Scientist: A tyrosine on a strand, with a proline beside it, marks this site on a secreted protein from Puccinia. The binder is a helical minibinder of 75 residues.

The target sequence, possibly one domain of the protein, is: MQFLGISKGSLVVSMYLIVACTANTPYFECSTYPYCVTKDISVSPMKYNFLWATPTLATDTWTCNGALLHACCVHPTGFLNARKHKRPLILDSNQFYNTFQCTEV

The starting binder is: SNDEMKLLIKLLKYLVKETYDQLIWLKKQLKELKKQGGGNPSIKKKIKETKEDIKDSKEDLVKFIIFYIIALANQ

Co-folded model of the target and the binder:
Amino acid sequence: MQFLGISKGSLVVSMYLIVACTANTPYFECSTYPYCVTKDISVSPMKYNFLWATPTLATDTWTCNGALLHACCVHPTGFLNARKHKRPLILDSNQFYNTFQCTEV
Amino acid sequence: SNDEMKLLIKLLKYLVKETYDQLIWLKKQLKELKKQGGGNPSIKKKIKETKEDIKDSKEDLVKFIIFYIIALANQ
């Protein structure tokens, strides 16, 4: 009997699906690059800490855990690369609004 | 289940799209960093990190495309 190998990509996708099924947070629409963010308003310019957005069954619809804010960016932010290397992705307001063309949704 | 397969396909399509666009964006950033010059230690470090991220994104893109094709075949 042979076990089929499970690649790292398959495990990542499986874990993502499990989180999506257990999420209890408001939904948001984003046809480009969705993220969940926390915002540090104690500094100027403001800083956004980026976290995973979870897919739902509805088209272009995503959800976040808890009271996280919803972000939709025109350009990818390098979030996957940051997570792969265990680095936080933190953007200032200029990077958020201008470099990656993100909006709070 | 059918819902689980739909979510898997949606996630894989998103991962392929994001990884492809990230790769294009990283190549553009690498070009800009090289214009600033690699003599500066801070810029040199960013160039090295960007090259590694490009390598990672290429590897991930291949994996996500393969998984996407397999998922579609099992739809």

Colleague: That tyrosine is the target's Y33. Every structure and binding outcome here is computed, and none is measured. Each step is compared with the parent, the best design so far.

Scientist: Is F67L, in the binder's second helix, predicted to damage binding?

Colleague: It isn't; predicted binding is stable. F67 rests against the target's G9 and S10, which the smaller leucine only grazes, so that contact seems to matter little. The parent stays.

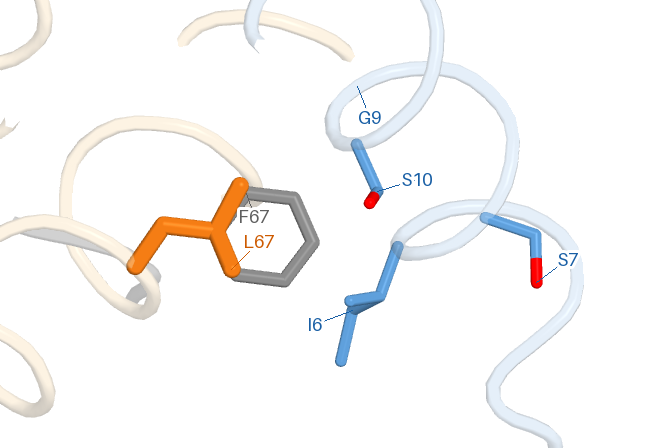
F67L near the target's G9 and S10, with the old side chain gray, the new one orange and target residues blue. These views use one predicted model apiece and draw its polar contacts as dashes; a bond that most other predictions lack is treated as absent in the text.

Scientist: Do Y14F, E18F and W25Y together make the binder stickier in the model?

Colleague: No, it is predicted to be less sticky, and they are dropped. In the parent's first helix, Y14 touches the target's P34 and W62, and W25 touches its F100. E18 lies against its Y33 and L80 and hydrogen-bonds to Y35. The variant has no reliable placement, so I can't divide the blame.

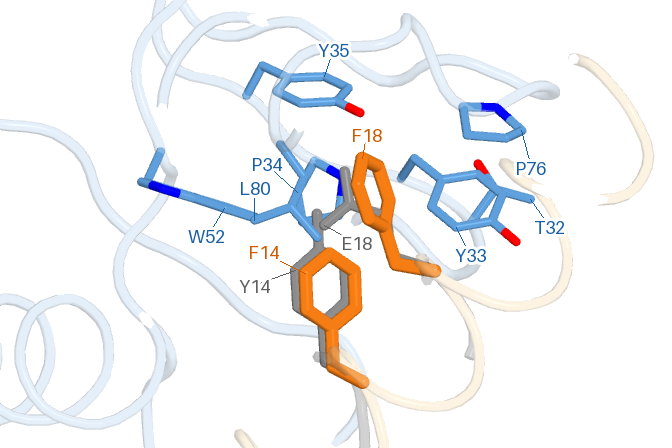
E18F and Y14F with the target's Y33, P34, Y35 and L80.

Scientist: Should E18F alone be considered a gain-of-binding variant?

Colleague: No, it is predicted to lose binding, so E18 stays. The pose is again uncertain. A rigid ring may fit poorly where the flexible glutamate lies, and it cannot keep the hydrogen bond to the target's Y35.

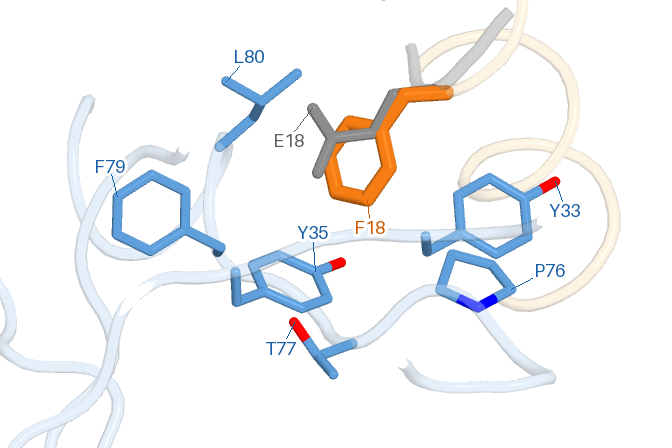
E18F with the target's Y33, Y35 and L80.

Scientist: Are L8W, D21L and F67H expected to enhance or reduce affinity?

Colleague: They are expected to reduce it and aren't kept. The binder's L8 touches the target's V13 and L17, while D21 contacts P76 and hydrogen-bonds to Y33. Leucine cannot make that bond, but with F67 also changed and no dependable pose, the cause is unresolved.

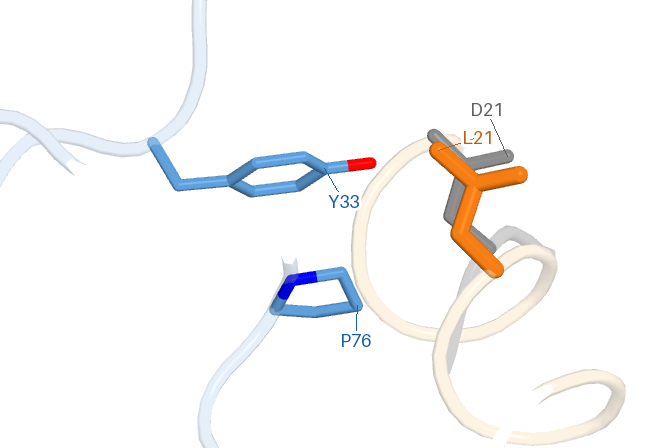
D21L with the target's Y33 and P76.

Scientist: Is the variant with E18M, T19A and E49T predicted to bind more strongly?

Colleague: Yes, it appears to, and becomes the parent. M18 gives up glutamate's hydrogen bond but packs against the target's Y33, Y35 and L80; a flexible, nonpolar chain plausibly suits that patch. Binder position 19 only brushes L80 before and after, and 49 has no lasting contact. The binder's Y14 gains a hydrogen bond to the backbone of target P34, and its L15 shifts from L80 to W52. The credit belongs to the set.

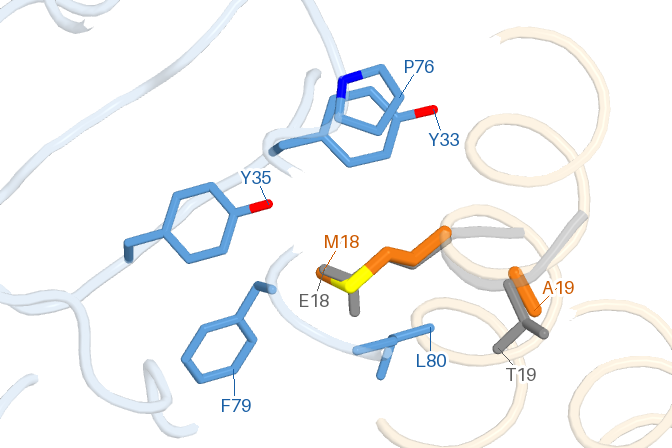
E18M and T19A with the target's Y33, Y35 and L80.

Scientist: With L7V and W25L, does the modelled binder become less sticky?

Colleague: Yes, less sticky, so the parent stands. The binder's L7 covers the target's T56 and L57, while valine reaches only L57. W25 spans the target's H75 and F100, whereas leucine touches P76 instead. Either reduction in size could be responsible.

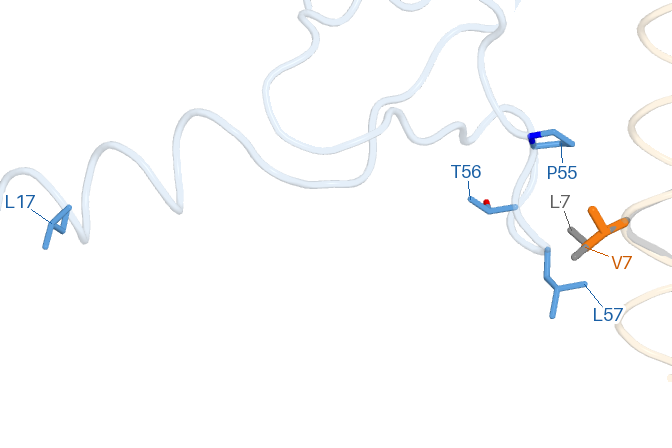
L7V with the target's P55, T56 and L57.

Scientist: Assess whether M18F, Q22E and S57A damage predicted binding.

Colleague: They do; it suffers badly, and they are discarded. Besides M18's packing, the parent has hydrogen bonds from Q22 to the backbone of target G78 and from S57 to target N81. Glutamate lacks glutamine's donor group and alanine lacks serine's hydroxyl, but no trustworthy pose shows what is lost.

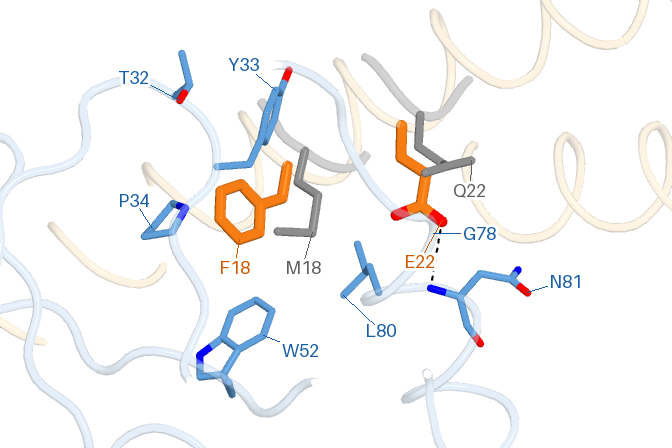
M18F and Q22E with the target's Y33, G78, L80 and N81.

Scientist: Does L7Q make the binder stickier?

Colleague: No, the prediction is less sticky, so L7 stays. Glutamine keeps the target's L57 but loses T56, and the binder's K17 comes off Y33. Leucine's nonpolar bulk probably fits this loop better.

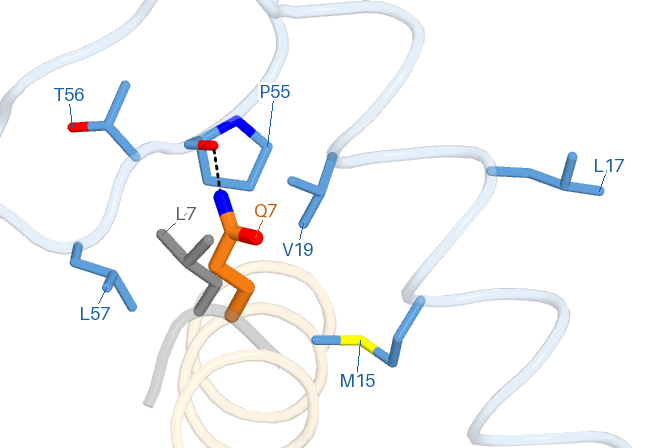
L7Q with the target's P55, T56 and L57.

Scientist: Should K10S, W25M and D53H count as a gain of binding?

Colleague: No, they bring a large predicted loss and are set aside. The binder's K10 hydrogen-bonds to the backbone of target T56 and A58, a reach serine probably can't match. However, W25's contacts with H75 and F100 and D53's with N81 are also at stake, and the variant can't be placed with confidence.

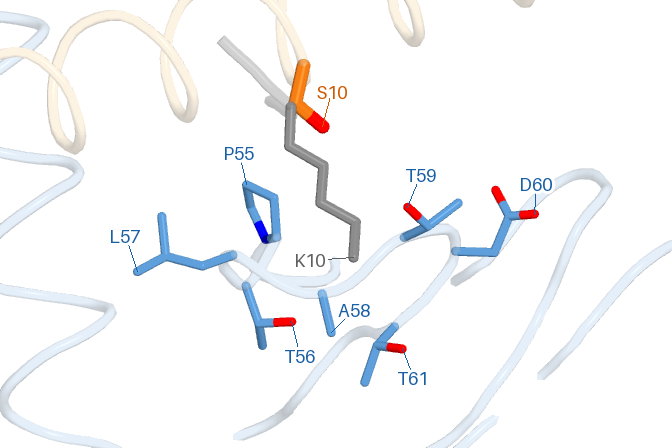
K10S with the target's loop around P55, T56 and A58.

Scientist: Is L7V with E59L expected to enhance or reduce affinity?

Colleague: It is expected to reduce it sharply, leaving the parent unchanged. Valine again shortens the side chain facing the target's T56 and L57, and leucine cannot keep E59's salt bridge to target K84. Both could hurt, though the pose is too uncertain to tell.

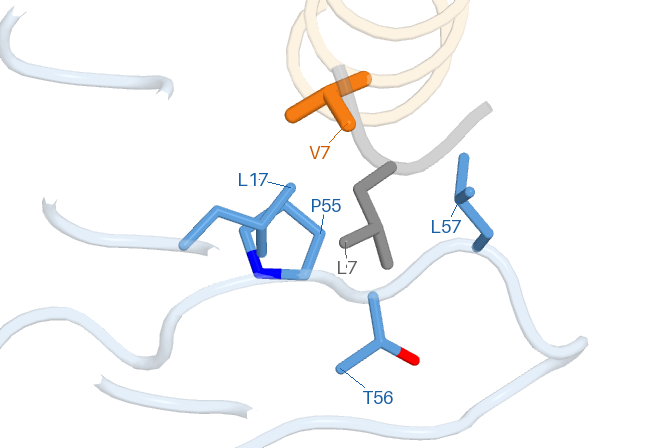
L7V with the target's T56 and L57.

Scientist: Is the L26N variant predicted to bind more strongly?

Colleague: Yes, much more strongly, and it is the new parent. The binder's L26 hardly reaches the target's N81, whereas asparagine hydrogen-bonds to it. Pairing one amide with another likely explains the gain. The binder's K17 also trades packing on target Y33 for a hydrogen bond.

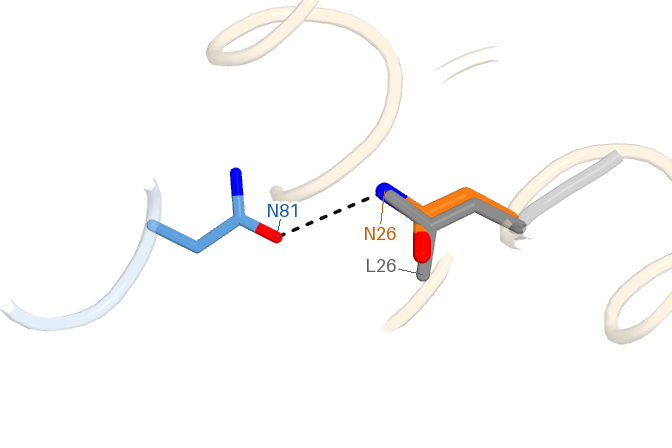
L26N with the target's N81, the old binder laid onto the new pose.

Scientist: With L7P, does the binder become less sticky?

Colleague: Yes, it is predicted to, so we keep L7. Proline holds the target's L57 but not T56. The binder's D3 also leaves L57, and Y14 loses its hydrogen bond to target P34. Proline disrupts helices, which may explain the wider losses.

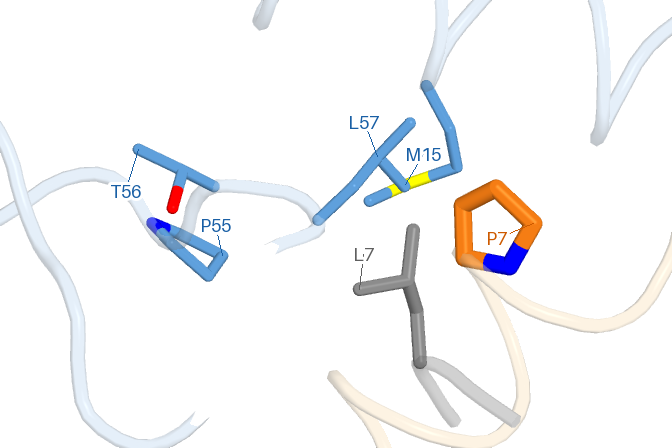
L7P with the target's P55, T56 and L57.

Scientist: Does S57I damage binding?

Colleague: It doesn't; predicted binding holds about steady, and the parent stays. Serine's hydrogen bond to the target's N81 gives way to isoleucine packing on L80, and the binder's D60 gains contact with target K84. The changes may offset each other.

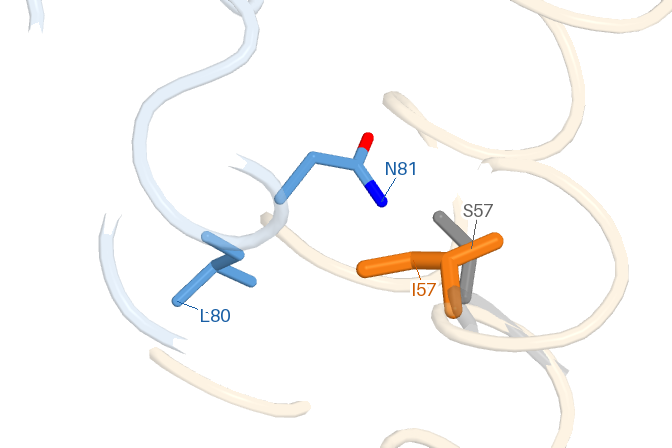
S57I with the target's L80 and N81, the old binder laid onto the new pose.

Scientist: Do E4L, A19L and D56Y make it stickier?

Colleague: No, far less sticky in the prediction, so none carries forward. The new leucines at 4 and 19 pack on the target's V12 and L80, respectively. Y56 still touches its K84 and H85 but loses aspartate's hydrogen bond to H85, although the binder's D53 gains one. The binder's E59 loses its salt bridge to K84, and F64 leaves L80. The added bulk may displace the second helix.

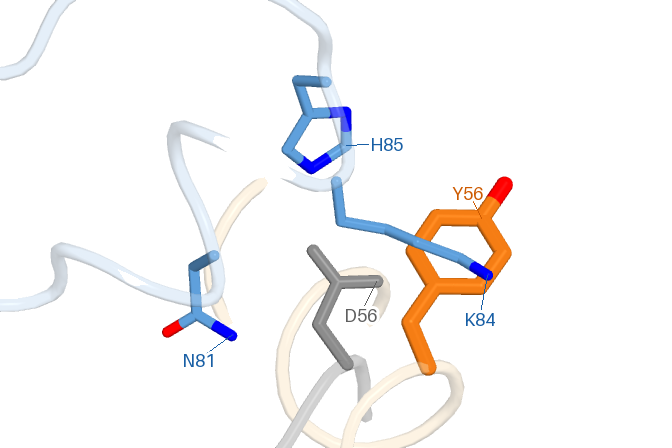
D56Y with the target's N81, K84 and H85.

Scientist: Should M18F alone be considered a gain-of-binding variant?

Colleague: No, it loses a great deal of predicted binding, and M18 stays. The ring adds the target's P76 and F79 to methionine's contacts. Yet the binder's Y14 loses its hydrogen bond to P34, and Q22 moves from P76 toward G78 and N81. Phenylalanine seems to make its extra contacts by unsettling its neighbors.

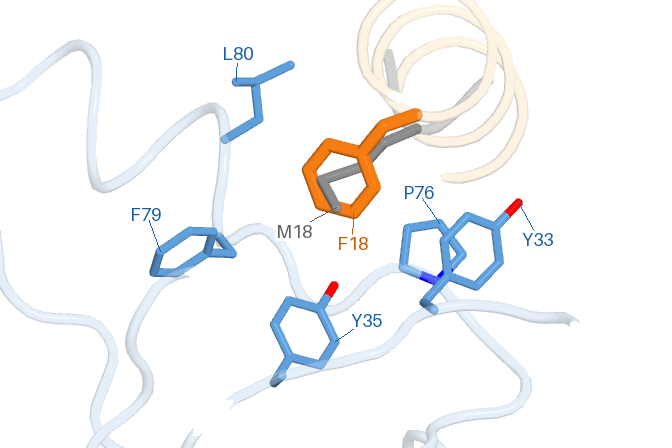
M18F with the target's Y33, Y35, P76, F79 and L80.

Scientist: Are L11Q and S57N expected to enhance or reduce affinity?

Colleague: They are expected to enhance it, and both are kept. The binder's Q11 packs on the target's P55, which leucine only skims. N57 loses serine's hydrogen bond and scarcely meets target N81. Glutamine's longer reach may help, but neither substitution is tested alone.

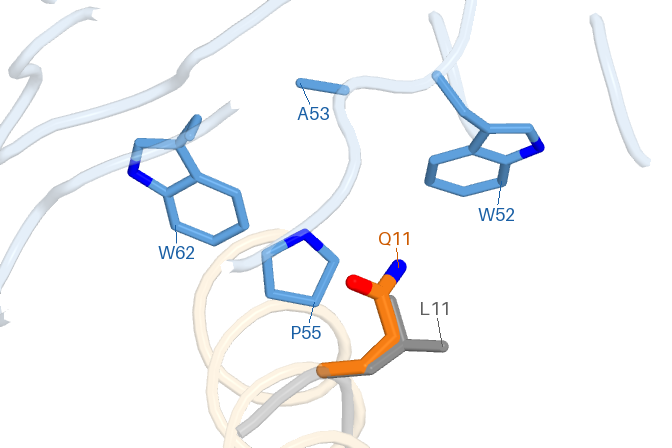
L11Q with the target's W52, P55 and W62.

Scientist: Which design is best overall?

Colleague: That one, carrying L11Q, E18M, T19A, L26N, E49T and S57N. Its modelled interface is confident, and it is predicted to bind far better than the start.

Its sequence is: SNDEMKLLIKQLKYLVKMAYDQLIWNKKQLKELKKQGGGNPSIKKKIKTTKEDIKDNKEDLVKFIIFYIIALANQ

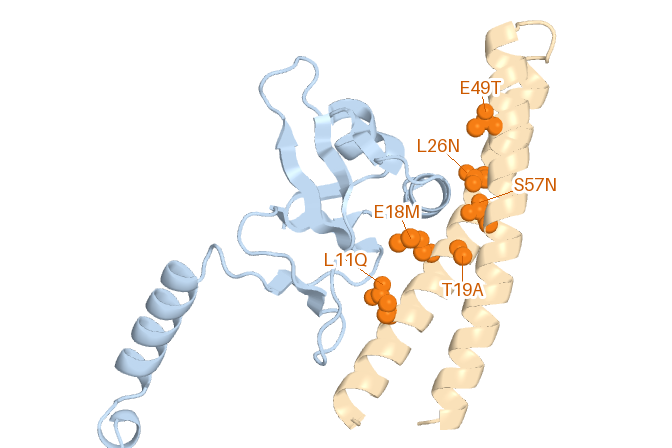
The final complex, with the target pale blue, the binder pale orange and side chains that differ from the start as orange spheres.

Scientist: So what does this target want from a binder?

Colleague: The predictions favor leucine at binder position 7 against the target's T56 and L57, flexible methionine at 18 against Y33, Y35 and L80, and asparagine at 26 bonding to N81.

Other supporting residues are never changed alone, so their roles are less certain. The binder's K10 and Q22 bond to target backbone, D21 bonds to Y33, and the aromatic Y14 and W25 cover the patches around P34 and F100. On the second helix, acidic D56, E59 and D60 meet the target's K84 and H85.

Binder positions 57 and 67 look tolerant. The predictions disfavor phenylalanine at 18, glutamine or proline at 7, and, more tentatively, shrinking L7 or W25 or removing the acids facing the target's K84.